A phenylalanine sits between two aspartates on a loop of the target, an oily ring in a stretch crowded with acidic side chains. The target is a DUF6876 domain-containing protein from unclassified Candidatus Gastranaerophilales, and the sequence used may be one domain of it.

Target sequence: MLSYLDVLDIYNRNHGTTQYFKRPYNGNLLYTDGIMDFQKSLEAFWIVDNVISYMPKILERFRKYESTYYTIEIVLNKEYSGYMEVYAEDYNDNSDFDEHITIIKQEIPFIDLPYNEEEELTSYKMYLRILSYEKEQFVLLLPTED

Starting design, a 74-residue minibinder: MYTYEEVKNMSKEELKELAEEVFEKVLKKKGIKEEDVTYELSYIRDMDYVYINVVLKNKKTGQYRTFRAPIAKV

Predicted complex (target, then binder):
Amino acid sequence: MLSYLDVLDIYNRNHGTTQYFKRPYNGNLLYTDGIMDFQKSLEAFWIVDNVISYMPKILERFRKYESTYYTIEIVLNKEYSGYMEVYAEDYNDNSDFDEHITIIKQEIPFIDLPYNEEEELTSYKMYLRILSYEKEQFVLLLPTED
Amino acid sequence: MYTYEEVKNMSKEELKELAEEVFEKVLKKKGIKEEDVTYELSYIRDMDYVYINVVLKNKKTGQYRTFRAPIAKV
């Protein structure tokens, strides 16, 4: 298994994309070179599949509120258990903290990603951005590609 | 905001105190009574920041609300 530092290297070597990828039979979610690198390097193909399963609720929110920007977060503890969450941030306050507006939170009993032993919780983030309003297409990307 | 090195050098007691300060700010800013919620405070680090994560659960409704305060840049 790769280390947490190896995952940071995946982020740091991906600053943009040369193409978009999609799964067969899915037209609403594209993903970048960085996401492809992440899933291949970590054997974490379940991440894109999970995001695809979230797309109906994401599109419902897009249609209702024109919300075009979401964060995907995977959080795990030292037992490799945790969750995958899709959220929007509420920026209506001028404050030192943000509220997460959870769209989906899926508990995952075993997350096969590196744990950072220097912290109690390890977090991996990806962004979901509108790519085409007309086609209702979003792109999943690494924060470093944004 | 602290530096990353300052946070790494904080004692367990200093970290607890800082998390409680953020918790009190969240309650005050959002008009939430401590007696109405259960709560969990934790530290989370991503590649950019160290955060204090505040999870509140309303005792009556069971509804969760999550707040996150960046406290240091990595």
């Amino acid at each position: 298994m790769l280390s947490y530092l190896d995952v940071l290297d995946i982020y740091n070597r991906n600053h943009g994309t040369t193409q978009y990828f999609k799964r067969p039979y899915n037209g609403n979610l594209l993903y970048t070179d960085g996401i492809m690198d992440f899933q291949k390097s970590l054997e974490a193909f379940w991440i894109v599949d999970n995001v695809i399963s979230y797309m109906p609720k994401i599109l419902e929110r897009f249609r209702k509120y024109e919300s075009t920007y979401y964060t995907i977060e995977i959080v795990l503890n030292k037992e490799y258990s945790g969750y995958m969450e899709v959220y929007a941030e509420d920026y209506n306050d001028n404050s030192d903290f943000d509220e997460h507006i959870t769209i989906i939170k899926q508990e995952i009993p075993f997350i096969d990603l590196p744990y950072n032993e220097e912290e109690e919780l390890t977090s991996y983030k990806m962004y979901l951005r509108i790519l085409s309003y007309e086609k209702e297409q979003f792109v999943l990307l690494l924060p470093t590609e944004d | 905001m602290y530096t990353y090195e300052e946070v790494k050098n904080m004692s367990k007691e200093e970290l607890k105190e800082l998390a409680e300060e953020v918790f009190e700010k969240v309650l005050k800013k959002k008009g939430i009574k401590e007696e109405d919620v259960t709560y969990e405070l934790s530290y989370i680090r991503d590649m950019d920041y160290v955060y204090i994560n505040v999870v509140l659960k309303n005792k009556k409704t069971g509804q969760y609300r999550t707040f996150r305060a960046p406290i240091a840049k990595v």

The ring belongs to the target's Phe97, and the starting binder met it with its second helix and third strand. Each round altered the parent, meaning the best design so far, and was compared with it. All structures and outcomes here were computed, and none was tested by experiment.

## Round 1: Arg68 to Trp

The binder's Arg68, on strand 3, formed a salt bridge with the target's Glu73, lay against His100, bonded backbone to backbone with Asp98 and sat near the like-charged Lys125. Following its substitution with Trp, the complex showed greatly impaired predicted binding. No reliable pose emerged, perhaps because a bulky neutral ring cannot pair with Glu73.

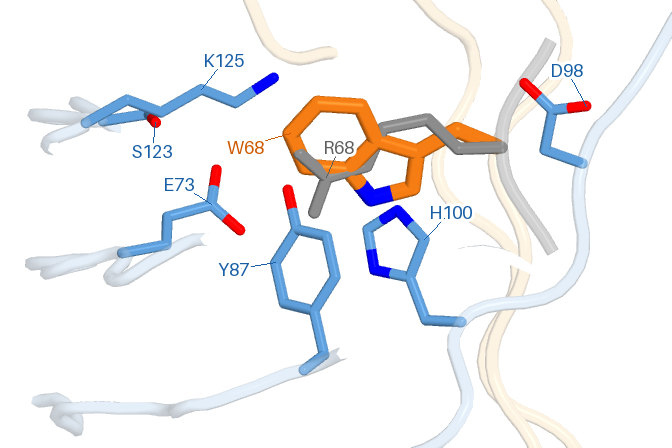
Arg68 to Trp, overlaid on the parent's pose, with the old side chain gray, the new one orange and target residues including Glu73, His100 and Lys125 blue. Each close-up shows one of several predicted models, with close polar atoms joined by dashes; the text follows the consensus of the predictions, so the two can differ.

## Round 2: Met47 to Pro

Met47, in a binder loop, rested against the target's Tyr11 and Thr144. The change to Pro seemed to hurt badly in the prediction. Proline touched the target's Leu8 instead, while the binder's Lys30 gained a salt bridge to Glu99. A short, rigid ring probably could not match methionine's reach.

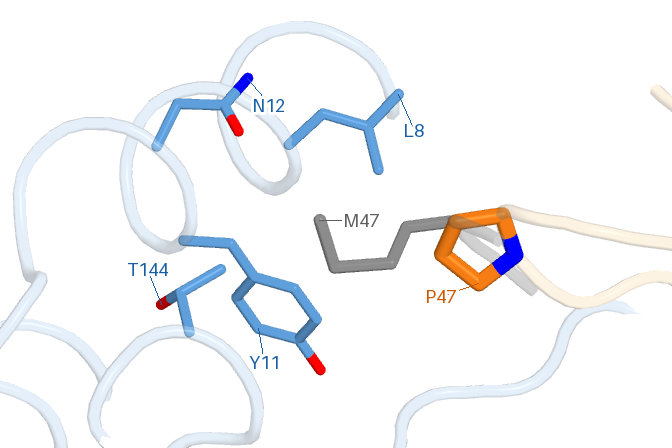
Met47 to Pro, with the target's Leu8, Tyr11 and Thr144.

## Round 3: Lys29 to Val

Lys29, on the binder's second helix, leaned against the target's Phe97. The Val variant was predicted to bind far worse, and its placement was uncertain. Lysine's long hydrocarbon stem can cover a ring, whereas valine is short and a poor helix former; either difference may have mattered.

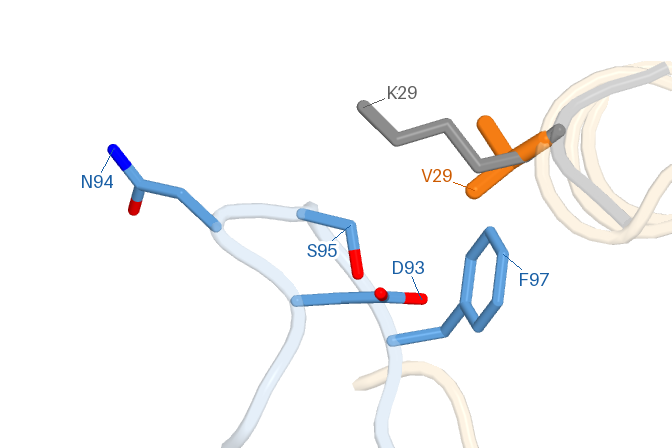
Lys29 to Val, overlaid on the parent's pose, near the target's Asp93 and Phe97.

## Round 4: Lys29 to Glu and Ala69 to Gln

Both binder residues touched the target's Phe97, Ala69 doing so from strand 3. Together the substitutions sharply lowered predicted affinity and left no dependable pose. Glutamate might be repelled by the acidic loop and glutamine might crowd the ring, but their effects could not be separated.

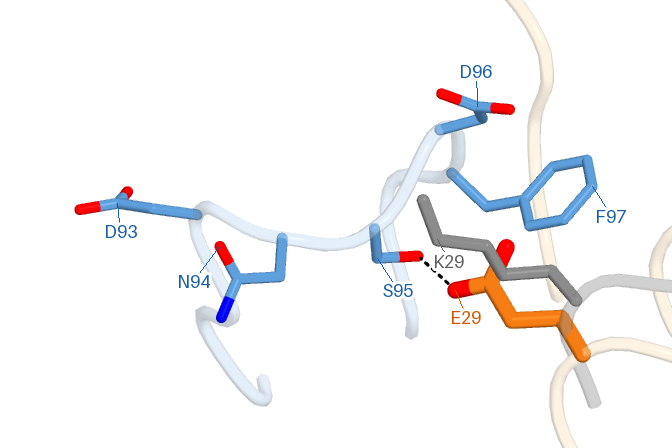
Lys29 to Glu, beside the target's Asp93, Asp96 and Phe97.

## Round 5: Lys30 to Tyr

The binder's Lys30, also on helix 2, paired with the target's Asp93 and contacted Phe97. With Tyr in its place, modelled binding was severely impaired, and the binder found no convincing position. Lysine probably suited this spot by offering a stem for the ring and a charge for the surrounding acids.

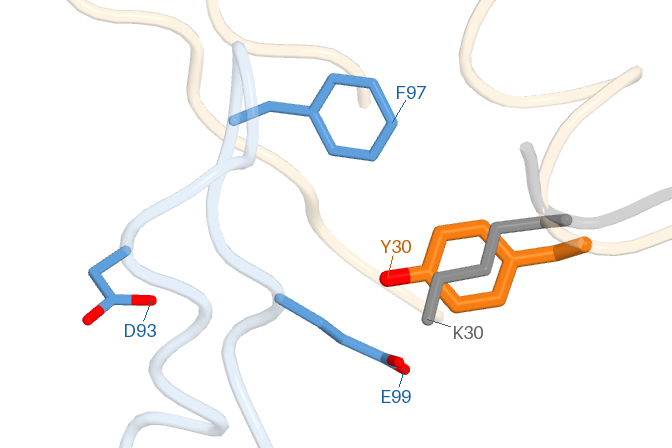
Lys30 to Tyr, with the target's Asp93, Phe97 and Glu99.

## Round 6: Tyr43 to Phe

Tyr43, on the binder's first strand, only grazed the target's Leu121. The change to Phe appeared to help predicted binding, and the variant became the parent.

The backbone of Phe43 hydrogen-bonded to the target's Glu120 and to the backbone of Leu121. The binder's Asp46 gained a backbone hydrogen bond to the target's Tyr4 and a contact with Ser123, and its Val50 met Glu119. Since the new bonds at position 43 used the main chain, removing the hydroxyl may have let the strand settle more closely along the target's.

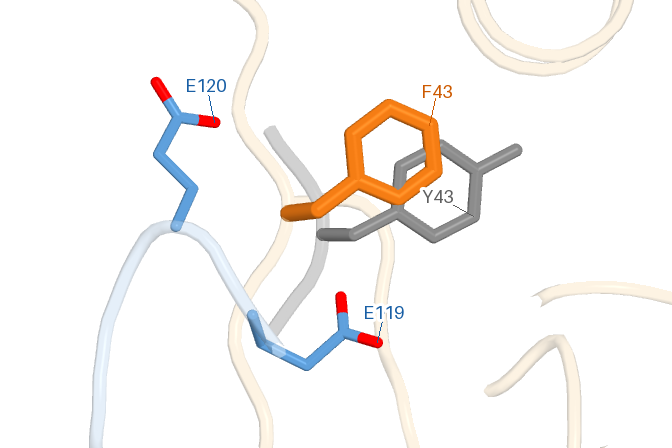
Tyr43 to Phe, beside the target's Glu119 and Glu120.

## Round 7: Met47 to Thr and Phe67 to Ile

The binder's Met47 touched the target's Tyr11 and Thr144, while Phe67, on strand 3, lay against Phe97 and Glu99. The double variant was computed to bind far worse and could not be placed reliably. Both replacements are shorter and branched, so either could have left a gap.

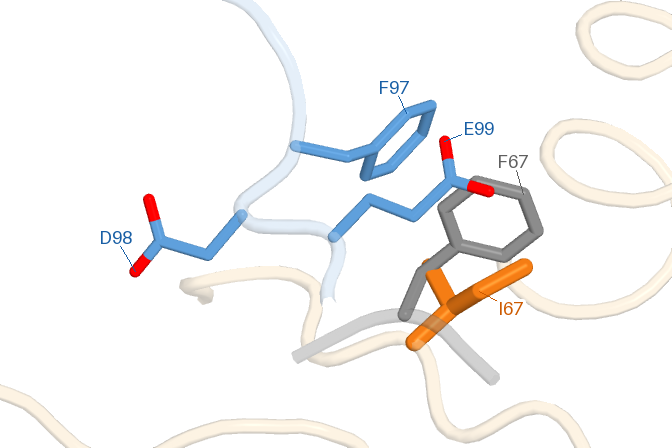
Phe67 to Ile, near the target's Phe97, Asp98 and Glu99.

## Round 8: Thr66 to Ser

Thr66, on the binder's third strand, bonded backbone to backbone with the target's His100 and also nestled against it. Ser lowered predicted affinity steeply. The backbone bond survived and the packing disappeared, a small difference that does not readily explain so large a fall.

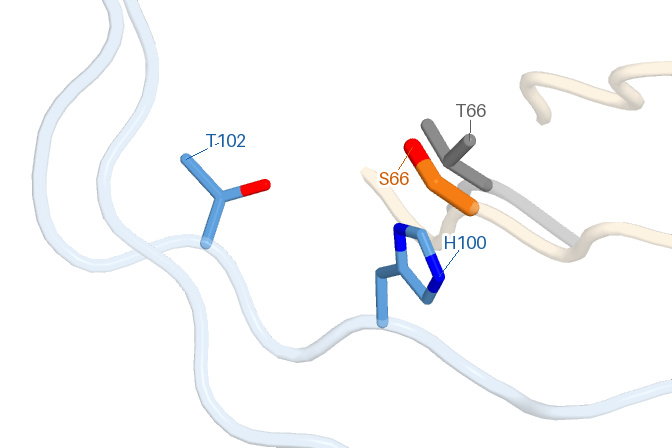
Thr66 to Ser, with the target's His100 and Thr102.

## Round 9: Arg45 to Tyr

The binder's Arg45, on strand 1, formed a salt bridge with the target's Glu118, touched Glu119 and made backbone bonds with Leu121 and Ser123. After the substitution, the complex showed much weaker predicted binding.

Tyrosine hydrogen-bonded to Glu119 and still touched it, and the Ser123 bond remained, but the salt bridge was gone. Neither it nor the binder's Phe43 now paired with Leu121, and Val50 left Glu119. Arginine's charge may have helped hold the strands together.

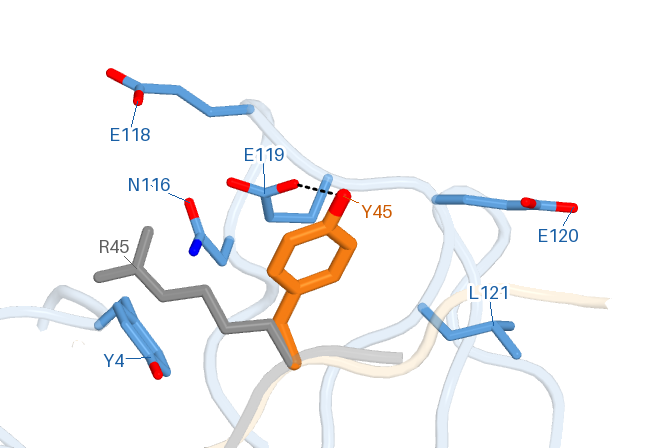
Arg45 to Tyr, among the target's Glu118, Glu119, Glu120 and Leu121.

## Round 10: Ala69 to Leu

The binder's Ala69 presented its methyl group to the target's Phe97. The change to Leu seemed very damaging in the model, which gave no trustworthy pose. Leucine is hydrophobic, so size was the likelier problem, as it may have been for glutamine earlier.

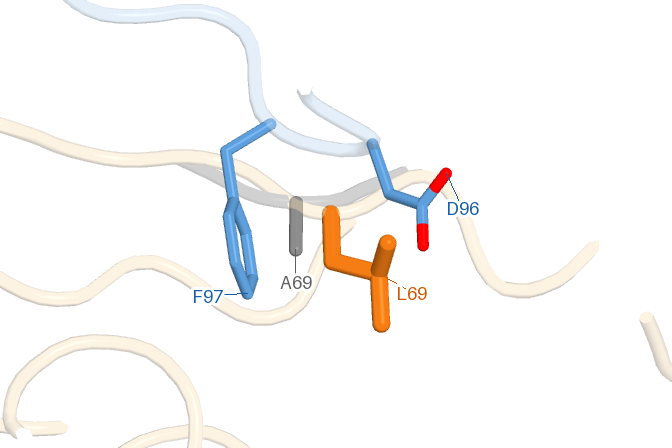
Ala69 to Leu, next to the target's Asp96 and Phe97.

## Round 11: Phe43 to His

The backbone of the binder's Phe43 bonded to the target's Glu120 and Leu121. The His variant was predicted to bind worse. Histidine merely rested against Glu120, and the binder's Asp46 lost its bond to the target's Tyr4, although Ile44 gained contacts with Val75 and Ser123. Neither tyrosine nor histidine supported the backbone bonds, suggesting that a wholly nonpolar ring seats this strand better.

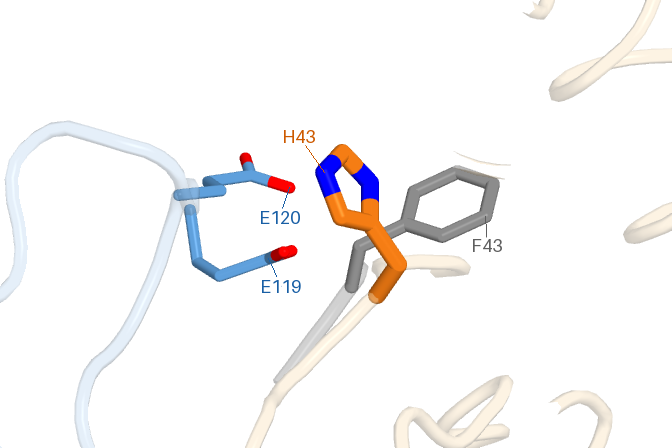
Phe43 to His, beside the target's Glu119 and Glu120.

## Round 12: Ser42 to Glu and Ile44 to Thr

On the binder's first strand, Ser42 brushed the target's Glu120 and Leu121, and Ile44 sat against Leu121. The two substitutions cut predicted affinity heavily, leaving the pose unresolved. Repulsion from Glu120, poorer hydrophobic cover for Leu121, or both could have been responsible.

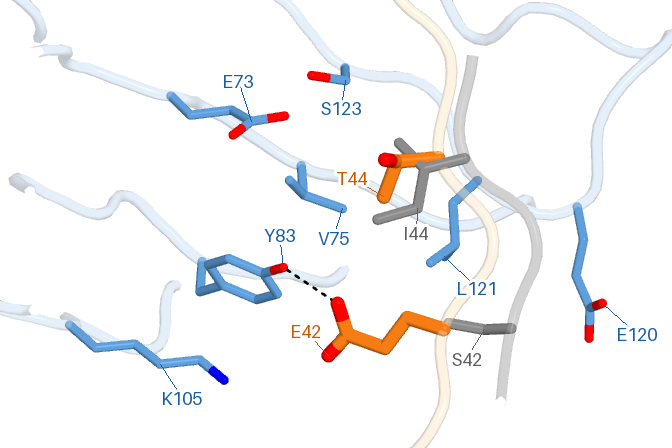
Ser42 to Glu and Ile44 to Thr, with the target's Glu120, Leu121 and Ser123.

## Round 13: Phe67 to His and Arg68 to Gln

The binder's Phe67 contacted the target's Phe97 and Glu99, while Arg68 engaged Glu73, Asp98 and His100. Following both substitutions, computed binding was greatly impaired, with no credible arrangement of the chains. One made a ring polar and the other removed a charge, and either might have sufficed.

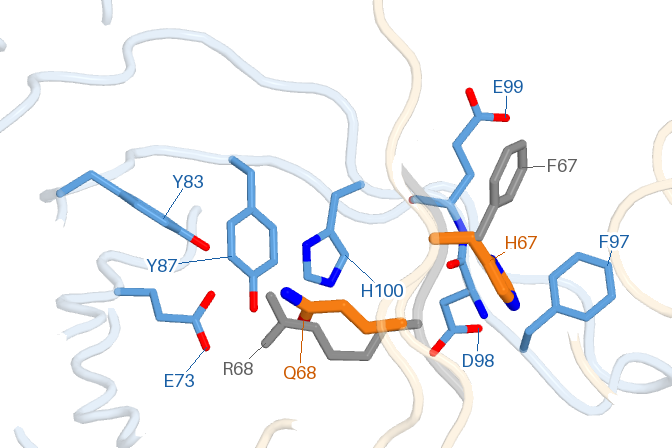
Phe67 to His and Arg68 to Gln, overlaid on the parent's pose, near the target's Glu73, Phe97 and Glu99.

## Round 14: Phe67 to Tyr

This substitution added only a hydroxyl to the binder ring lying against the target's Phe97 and Glu99. It appeared to hurt predicted binding greatly.

Tyrosine kept both contacts. The binder's Lys25 gained packing with Asp96, and its Lys30 and Arg65 gained interactions with Glu99, while Tyr51 lost its hydrogen bond to the target's Lys125. The hydroxyl may have shifted the binder, but these contacts do not account well for the size of the loss.

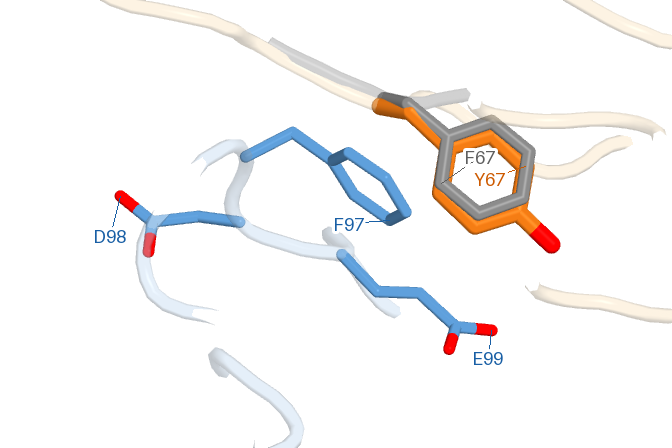
Phe67 to Tyr, with the target's Phe97, Asp98 and Glu99.

## Round 15: Ile44 to Asn and Met47 to Pro

The binder's Ile44 covered the target's Leu121, and Met47 reached Tyr11 and Thr144. This variant was expected to bind far worse, and its position on the target was unclear. Proline had already fared badly alone in an earlier parent, so little could be inferred about asparagine.

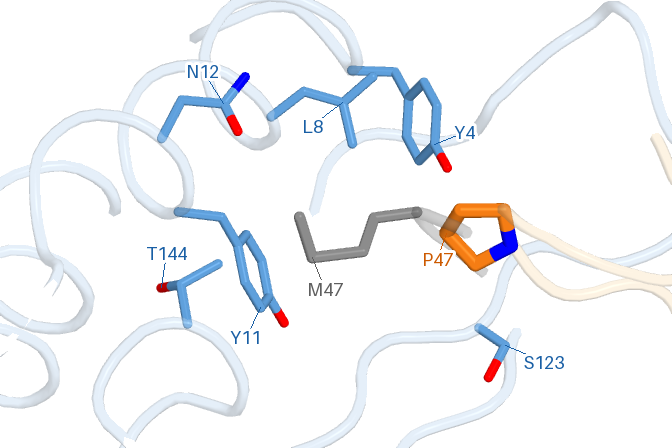
Met47 to Pro, near the target's Leu8, Tyr11 and Thr144.

## Round 16: Val55 to Glu

Val55, on the binder's second strand, had no consistent contact with the target. Glu raised predicted affinity, and the variant became the parent. The new carboxylate formed a salt bridge with the target's Lys105. The longer, charged side chain probably helped by reaching a basic residue on this largely acidic surface without giving up an existing contact.

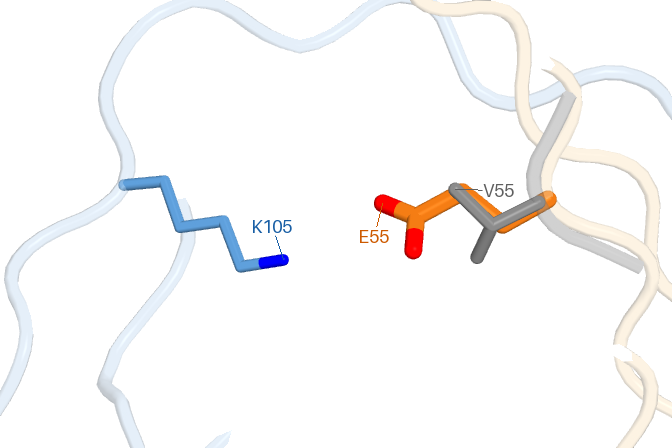
Val55 to Glu, with the target's Lys105.

## Round 17: Glu20 to Lys and Thr66 to Ser

Glu20, on the binder's second helix, made no lasting target contact, while Thr66 packed and backbone-bonded with the target's His100. Following the two substitutions, the complex showed improved predicted binding, and both were carried forward.

Lys20 made no lasting contact either, and Ser66 kept only the backbone bond, so the contacts did not explain the gain. A more positive binder might suit an acidic target, but Lys20 was never tried alone. Ser66 had done poorly in round 8, before Glu55 and Lys20 were present, which suggests that its effect depends on context.

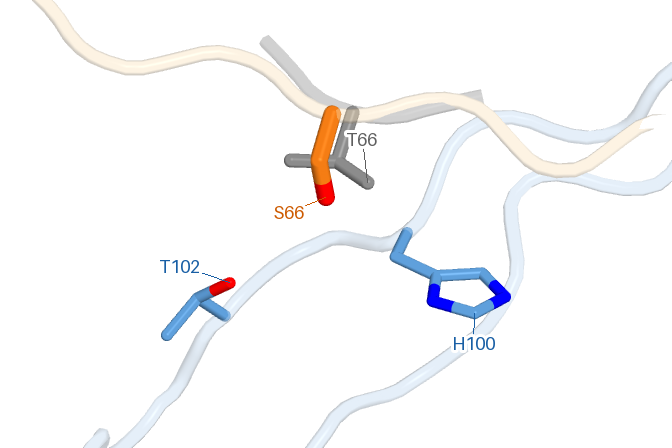
Thr66 to Ser, beside the target's His100 and Thr102.

## Round 18: Ser66 to Arg and Phe67 to Leu

The binder's Ser66 bonded to the backbone of the target's His100, and Phe67 touched Phe97 and Glu99. The paired change seemed to do great harm to modelled binding.

Arg66 kept the backbone bond, added packing and a hydrogen bond with His100, and paired with the target's Glu85, but approached the positive Lys105. Leu67 touched only Glu99. Elsewhere the binder's Asp46 gained packing with Lys125, while Lys25 lost its bridge to Asp96, Lys30 left Phe97 and Glu55 parted from Lys105. Uncovering Phe97 and disturbing Lys105 plausibly outweighed the gains, though neither substitution could be singled out.

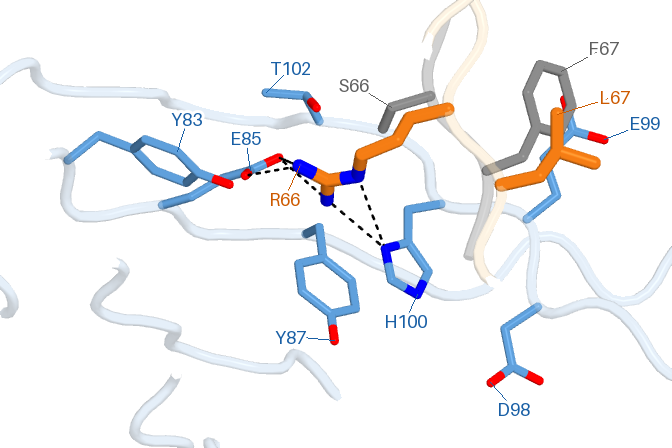
Ser66 to Arg and Phe67 to Leu, with the target's Glu85, Phe97, Glu99 and His100.

## Round 19: Arg68 to His

The binder's Arg68 still paired with the target's Glu73, bonded to Asp98 and lay against His100, close to Lys125. The His variant was predicted to bind far worse. It retained the Asp98 and His100 contacts and avoided the like-charge approach to Lys125, but lost the salt bridge. Together with the Trp and Gln variants, this suggested that a long cation reaching Glu73 was worth some nearby repulsion.

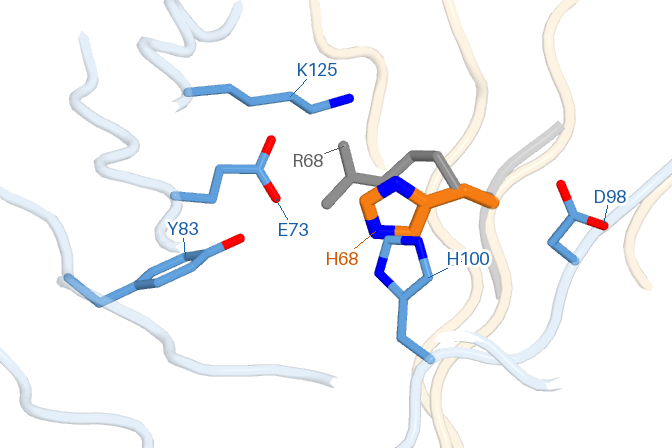
Arg68 to His, among the target's Glu73, Asp98, His100 and Lys125.

## What this target wants

The best design came from round 17 and carried Glu20 to Lys, Tyr43 to Phe, Val55 to Glu and Thr66 to Ser. It was predicted to bind far better than the start, with a confidently modelled interface.

Final design: MYTYEEVKNMSKEELKELAKEVFEKVLKKKGIKEEDVTYELSFIRDMDYVYINVELKNKKTGQYRSFRAPIAKV

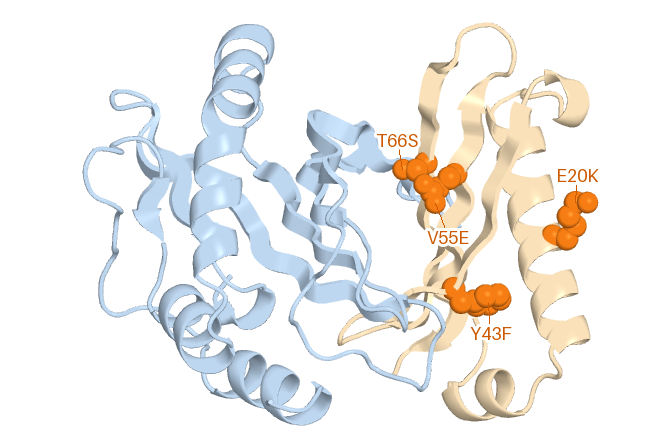
The whole final complex, with the target pale blue, the binder pale orange and the side chains that differ from the start as orange spheres.

The predictions favor enclosing the target's Phe97 with the binder's Val26, the stems of Lys29 and Lys30, an unmodified phenyl ring at 67 and a small alanine at 69. They also favor backbone pairing in two places: binder positions 66 and 68 with the target's His100 and Asp98, and positions 43 and 45 with Leu121 and Ser123. Phenylalanine served best at 43, with the hydrophobic Ile44 beside it and the long, flexible Met47 reaching the target's Tyr11 and Thr144.

Charges in the favored design complemented their local partners. The binder's Arg68 met the target's Glu73, Arg45 met Glu118, Lys25 met Asp96, and Lys30 and Arg65 met Glu99, while the acidic Glu55 and Asp46 met Lys105 and Lys125. Lys20 and Ser66 were supported only as a pair.

The predictions argue against replacing the arginines at 45 and 68 or the lysines at 29 and 30, enlarging position 69, putting proline at 47, or using polar rings at 43 and 67.